Target, a nitrogen fixation protein from Cytophagaceae (possibly a single domain of it): MVTPHTTLCPSATAQEGALLLGVVGPDKSVRFLPEPEPMTTQLTESVTAIDNPEQHFRFANKCAKSGCNQWQSGRCGVIDLVMSVNQHLEAPVSLPPCAIRAQCRWHKQSGPTACTVCLFIITDSSKTSEERLEYIDANF

Starting design, a 63-residue minibinder: QKKKKKFYIEYYEEEDENGVYSYLYTYLRWYDDDGDERILEAYYYYDKNGEVEYYEYYKYTDN

The two are predicted to dock like this:
Amino acid sequence: MVTPHTTLCPSATAQEGALLLGVVGPDKSVRFLPEPEPMTTQLTESVTAIDNPEQHFRFANKCAKSGCNQWQSGRCGVIDLVMSVNQHLEAPVSLPPCAIRAQCRWHKQSGPTACTVCLFIITDSSKTSEERLEYIDANF
Amino acid sequence: QKKKKKFYIEYYEEEDENGVYSYLYTYLRWYDDDGDERILEAYYYYDKNGEVEYYEYYKYTDN
């Protein structure tokens, strides 16, 4: 039995072995599928033919920790930045269903309050770290 | 020609007994390991303020 110890990034790139978690709607927020779709070779080929697939779909994959460009001082820098500009968020009364919450880096690191902003975080793999920070500051 | 694309998004306006409504339609197609064509569709319906008020997802195999 594969252990459930793997921590997952809830906003990973579109690649084989990831999970397709949801679809980005016209309001630039994520709507989770009832059941995530495994990123097989064929699904990955369909998805990666799209320009900027992370702007249309949300993916999960293993958190690379220090292997990730967004990892800072033993923490995921993406969710830390979003939480820092939203310091007055309160723990929510209820959360939308999330198939990966028990293994989620953002939930593990910042608790259920991270889940209130998670659906509005859209990554753009074509942007630099500086450009992503500017986006986060402007929209959160 | 649209049926050959693996992904597209289209905006629609339609009318029913309650008036004009609009929605965004998202389509994704791929082949599974058995060679069956899989399709994911998403519909996002707008309220009068331009906000998404309702959405539907469909997944199916086109045999």

The site on the target spans strand residues L20, V23, V24, G25, R31, F32, E37 and F57, loop residues P26, D27, L33, P34, E35, P36 and I50, and helical residues Q42, L43, S46, V47 and H56. All structures and binding effects described here come from computation, and none is an experimental finding. Each candidate is compared with the template, the best design so far. The first template is the starting design, which has no reliably modelled position on the target.

The first candidate carries K6G, in the binder's N-terminal loop, and W30F, in strand 2, and is predicted to impair binding. Glycine gives up a charge and frees the backbone, while phenylalanine is a smaller aromatic without tryptophan's hydrogen-bond donor. Neither candidate nor template docks reliably, so no contact can be blamed and the template is kept.

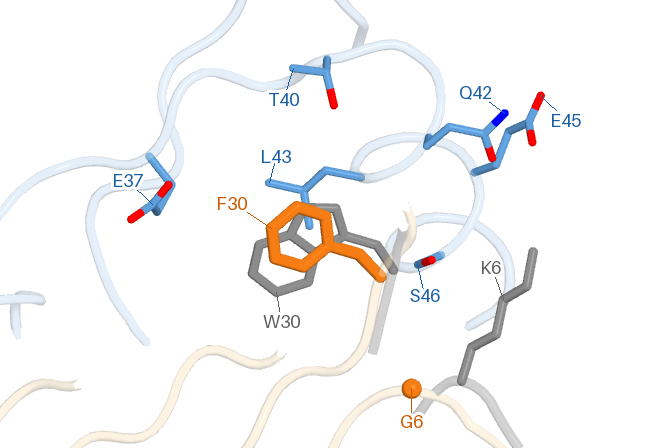
Binder substitutions W30F and K6G near target E37, Q42, L43 and S46, with old side chains in gray, new ones in orange and target residues in blue. Only one of the repeated predictions is pictured each time, with dashes for its possible hydrogen bonds; the text counts only contacts that most of the models share.

F7M in strand 1, L28M in strand 2 and D33E in a loop are together predicted to impair binding. The methionines replace a rigid ring and a branched side chain with flexible ones, and glutamate lengthens an acid. The binder's placement remains uncertain, leaving the result unexplained.

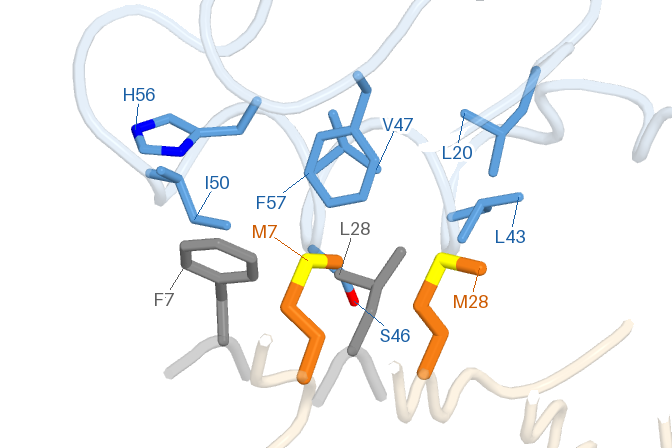
Binder F7M and L28M with target L43, V47, I50, H56 and F57.

Combining Y31L in strand 2, D33L in the loop and L40V in strand 3 is also predicted to impair binding. Two polar groups give way to hydrocarbon and a leucine is shortened, but no defined interface emerges.

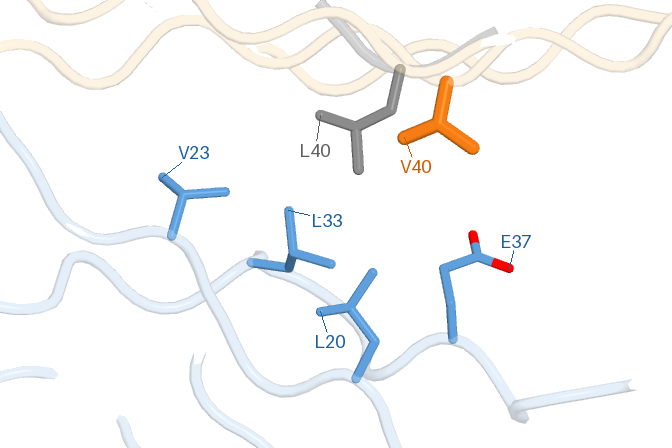
Binder L40V with target L20, V23, L33 and E37.

With L28T and W30L in strand 2 and R38L in strand 3, the prediction is impaired binding. All three side chains shrink and a positive charge disappears. There are no dependable contacts to compare, and the starting design stays.

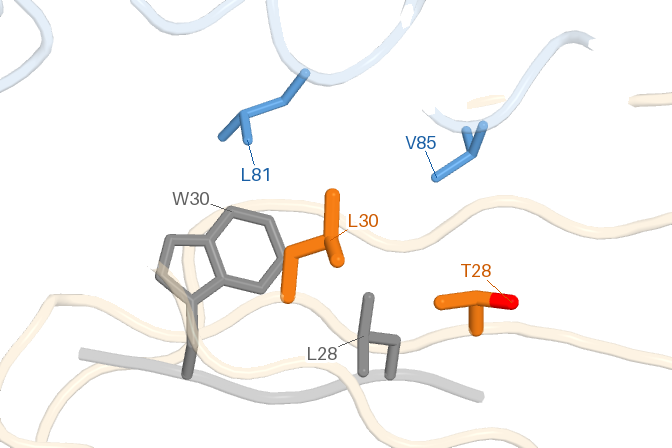
Binder W30L and L28T with target L81 and V85, the old binder laid onto the new pose.

The next candidate brings together L28Y in strand 2, D33E in the loop and Y57R in strand 4, and is predicted to impair binding. One position gains an aromatic ring and another trades its ring for a positive charge, without settling the binder on the target.

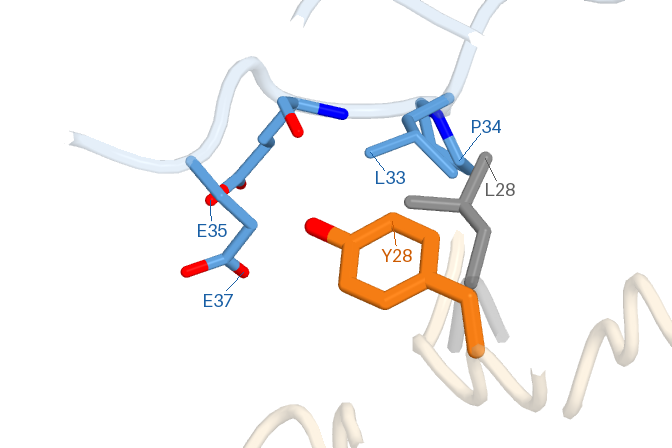
Binder L28Y with target L33, P34, E35 and E37, the old binder laid onto the new pose.

R29N in strand 2 and V52L in a loop are predicted to impair binding as a pair. A long basic side chain becomes a short amide and valine grows by a carbon, but the modelled complex is too uncertain to say which matters.

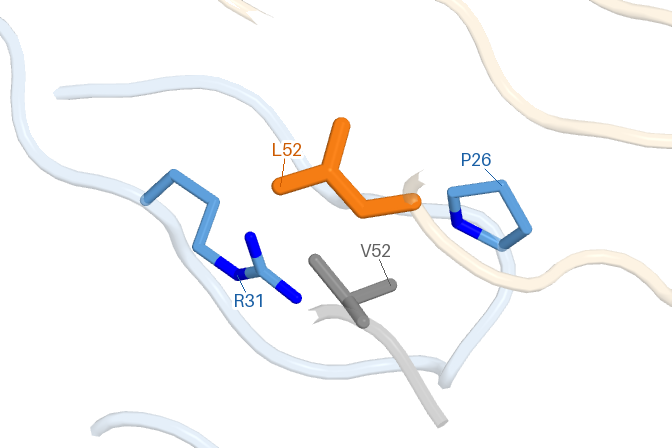
Binder V52L with target P26 and R31.

For K6T in the N-terminal loop, with L28W and Y31Q in strand 2, the model predicts impaired binding. Tryptophan offers far more surface than leucine, while the other two side chains get smaller. Again no trustworthy interface forms.

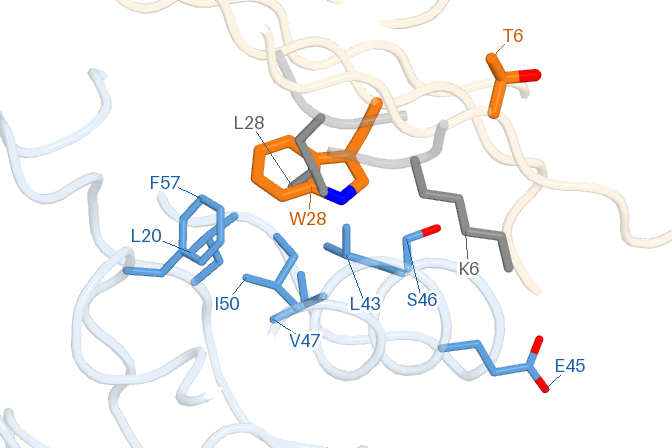
Binder L28W and K6T with target L43, E45, S46, V47 and F57.

L28N and D32E in strand 2, joined by L40Q in strand 3, are predicted to impair binding. Turning two leucines into amides removes nonpolar surface that could be buried, although without a dependable pose this is only a possible reason.

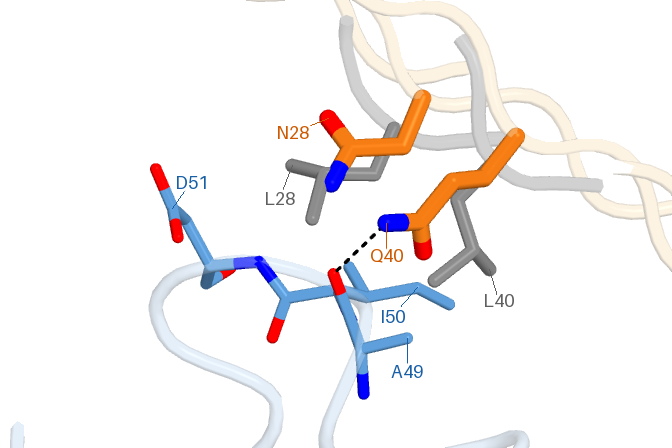
Binder L28N and L40Q with target A49, I50 and D51, the old binder laid onto the new pose.

The pairing of V52M in a loop with K59R in strand 4 is predicted to impair binding. Both substitutions are conservative, preserving hydrophobicity at one position and charge at the other, and the docking stays unresolved.

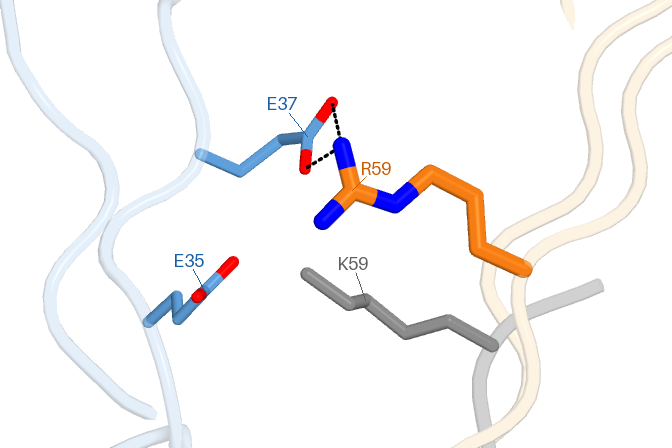
Binder K59R with target E35 and E37.

K6E in the N-terminal loop and L28H in strand 2 are predicted to impair binding. The first reverses a charge and the second puts a polar ring in place of leucine. No reliable contacts account for the result.

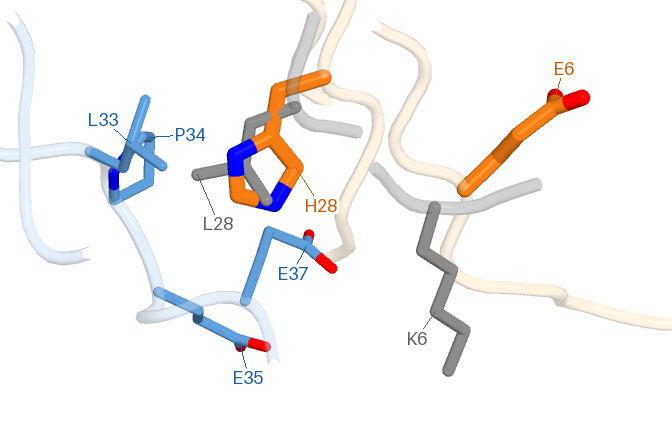
Binder L28H and K6E with target L33, P34, E35 and E37, the old binder laid onto the new pose.

Placing tyrosines where the N-terminal loop meets strand 1, through K6Y and F7Y, is predicted to impair binding. The added ring and hydroxyl groups bring no settled pose, so the starting design is still the template.

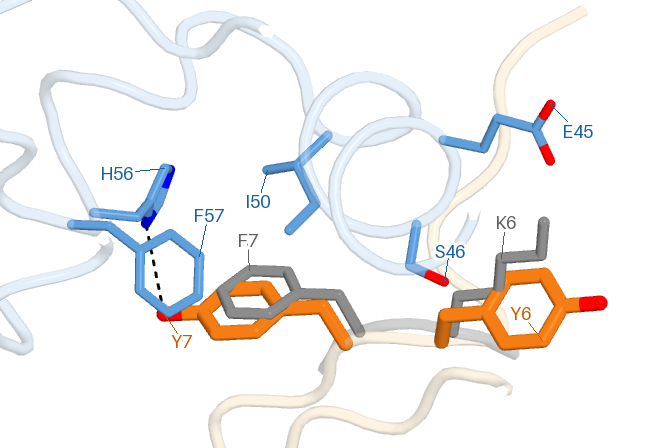
Binder F7Y and K6Y with target E45, S46, I50, H56 and F57.

V20P in strand 2, D33K in the loop and Y57I in strand 4 are together predicted to improve binding greatly. The binder now takes up a defined position, with its I57 resting against target R31 and L33. A compact hydrophobic side chain plausibly suits that leucine and the aliphatic stem of the arginine better than tyrosine or the arginine tried earlier. Binder P20 and K33 make no persistent contact with the target, though proline could act by restricting the backbone. The three are not tested separately, so the credit is shared, and this candidate becomes the template.

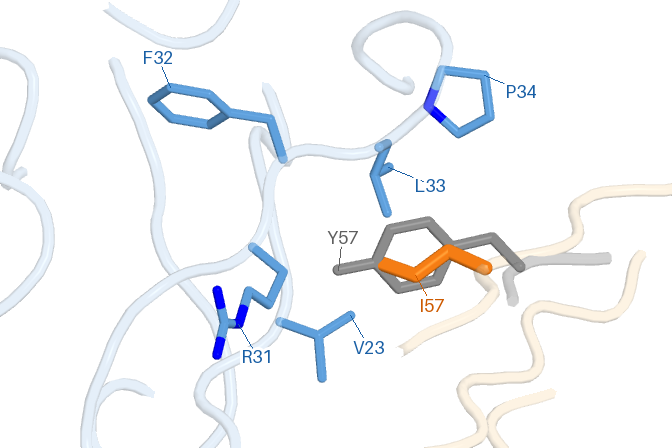
Binder Y57I with target V23, R31, F32, L33 and P34.

K33D, which restores the loop's original aspartate, and Y44F in strand 3 are predicted to improve binding. Binder position 33 has no lasting target contact with either charge. Binder Y44 lies against target G25, P26 and R31, and F44 keeps those partners while adding V23. Losing the hydroxyl may let the ring settle further onto this largely nonpolar patch, though the substitution is not isolated. Elsewhere, binder I9 now meets target H56 and binder T26 meets target F57, while the salt bridge from binder K59 to target E35 is lost. Both substitutions carry forward.

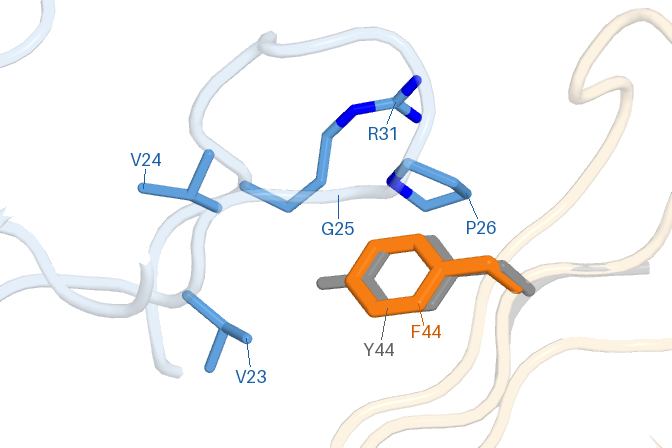
Binder Y44F with target V23, V24, G25, P26 and R31.

D36N in strand 3 and E51D in a loop are predicted to improve binding. One removes a negative charge and the other shortens an acid, yet neither position engages the target consistently before or after. Binder K59 gains a hydrogen bond to the backbone of target P36, and its salt bridge to target E35 is present again. Any effect of the substitutions is probably indirect, through overall charge or local shape, and the contacts do not reveal how. The pair enters the template.

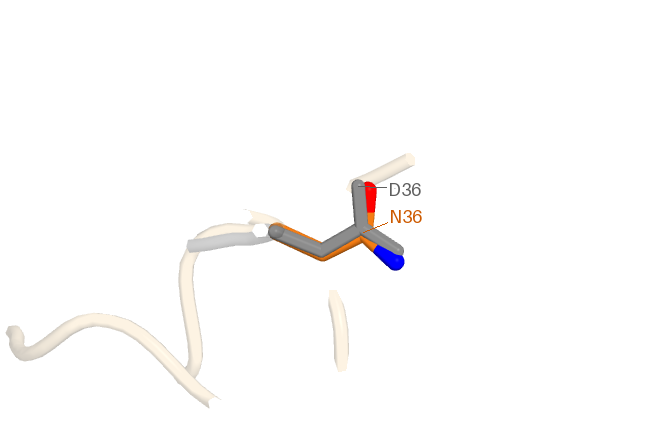
Binder D36N, with no target residue close enough to be drawn.

F44Y in strand 3 with K59F in strand 4 is predicted to impair binding severely. In the template, binder F44 covers target V23, G25, P26 and R31. Binder K59 forms salt bridges with target E35 and E37, lies along E37, and hydrogen-bonds to the backbone of E35 and P36. The candidate loses its defined pose altogether. An earlier template docks with Y44, so suspicion falls mainly on K59F, whose ring offers neither charge nor a hydrogen-bond donor to this acidic stretch. That remains an inference, and neither substitution is kept.

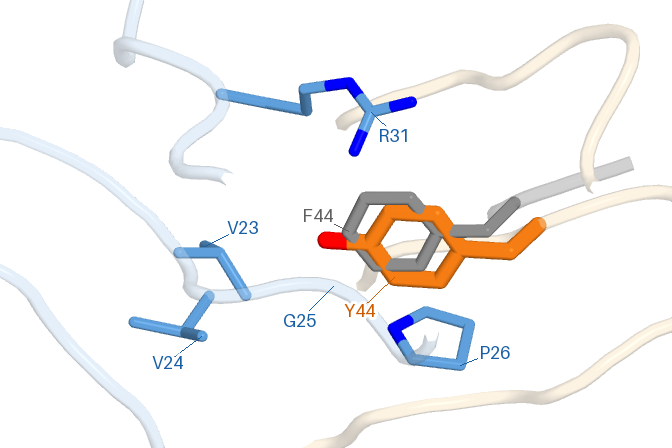
Binder F44Y with target V23, V24, G25, P26 and R31.

I9V in strand 1, with L24I and L28I in strand 2, is predicted to impair binding by a wide margin. Binder I9 touches target H56, whereas the shorter V9 holds no regular contact. Binder position 24 shifts from target P26 to V23, and position 28 leaves target V47 and F57 for S46 and I50. Other contacts go too: binder L40 with target F57, binder I57 with target V23, and the hydrogen bond from binder K59 to target P36. All three side chains stay hydrophobic, so shorter reach and branching next to the backbone seem to disturb the fit across the sheet. The template stands.

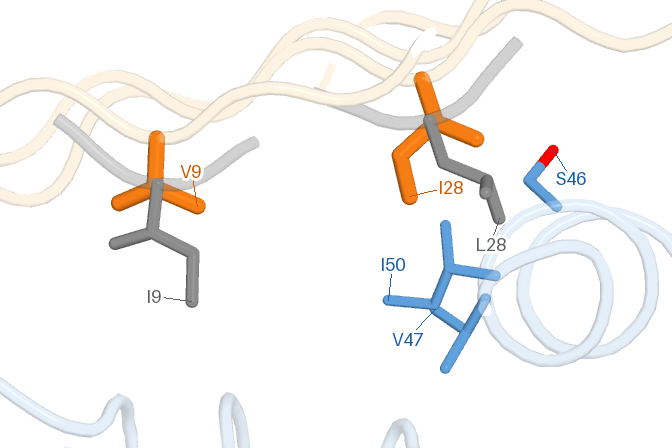
Binder L28I and I9V with target S46, V47 and I50, the old binder laid onto the new pose.

For F7Y in strand 1 and R38E in strand 3, the model predicts sharply impaired binding. The template's F7 nestles against target I50, H56 and F57, and its R38 forms a salt bridge with target E37. The candidate can no longer be placed reliably. Glutamate would be expected to repel target E37, and a tyrosine hydroxyl may be awkward to bury in the mostly nonpolar pocket. F7Y also appears in an earlier unfavorable candidate, but never alone, so either substitution could be responsible. Both are dropped.

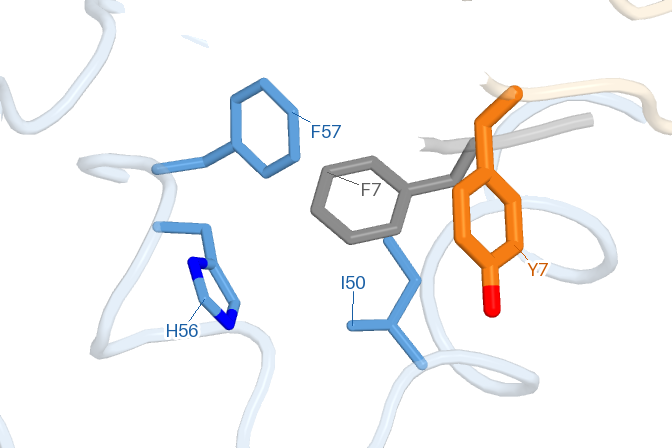
Binder F7Y with target I50, H56 and F57, the variant laid onto the earlier design's pose.

R29S in strand 2 and F44Q in strand 3 are predicted to impair binding. Binder position 29 keeps its hydrogen bond to target S46, which is made through the backbone and survives the change of side chain. Binder Q44 hydrogen-bonds to target R31 but gives up the ring's packing against target V23, G25, P26 and R31, probably a poor exchange. Binder V52 gains target R31 and loses D27, while binder K6 parts from target S46 and binder L40 from target F57. The template is unchanged.

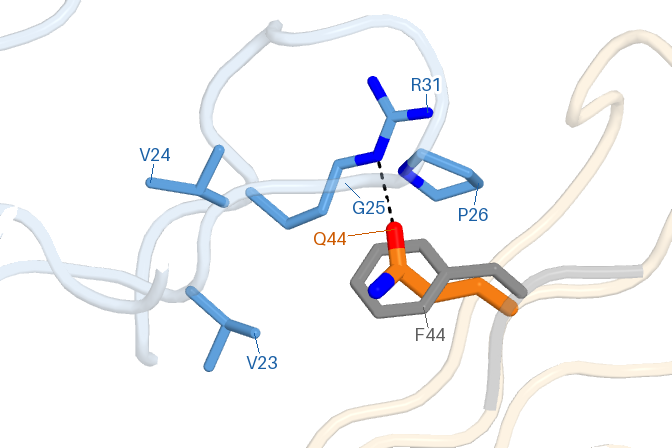
Binder F44Q with target V23, V24, G25, P26 and R31.

The best design overall is the template that results from the D36N and E51D candidate. It carries V20P, D36N, Y44F, E51D and Y57I, with D33 restored. It has a well-defined modelled interface and is predicted to bind far better than the starting design.

Final design: QKKKKKFYIEYYEEEDENGPYSYLYTYLRWYDDDGNERILEAYFYYDKNGDVEYYEIYKYTDN

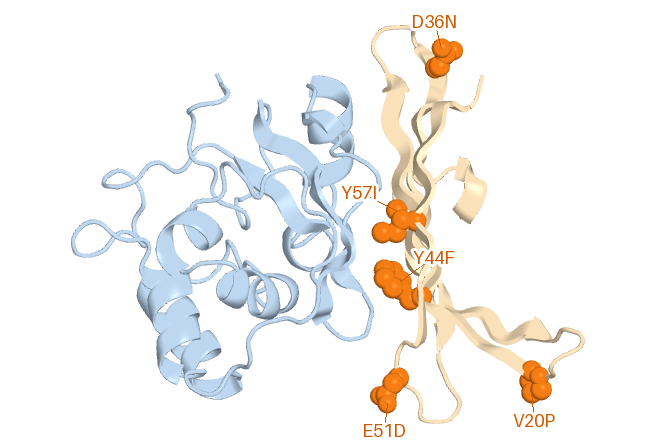
The whole final complex, with the target in pale blue, the binder in pale orange and side chains that differ from the start as orange spheres.

For this target, the predictions favor a sheet that presents closely fitted nonpolar side chains, with positive charge beside the acidic stretch. Around target V23, P26, R31 and L33, they favor phenylalanine at binder position 44 and isoleucine at 57, supported by binder L24, A42, Y46, V52 and Y55. Around target V47, I50, H56 and F57, they favor the binder's F7, I9, T26, L28 and L40. Binder W30 lies against target L43 and E37, while binder K6 and the backbone of R29 meet target S46. Target E35 and E37 appear to call for basic partners, supplied by binder K59 and, for E37, R38.

The predictions argue against removing or reversing those positive charges, replacing the ring at binder position 44 with a polar side chain, or adding a hydroxyl at position 7. They also caution against treating leucine, isoleucine and valine as interchangeable at binder positions 9, 24 and 28. Since every candidate changes more than one residue, each of these preferences is inferred from substitutions made in combination.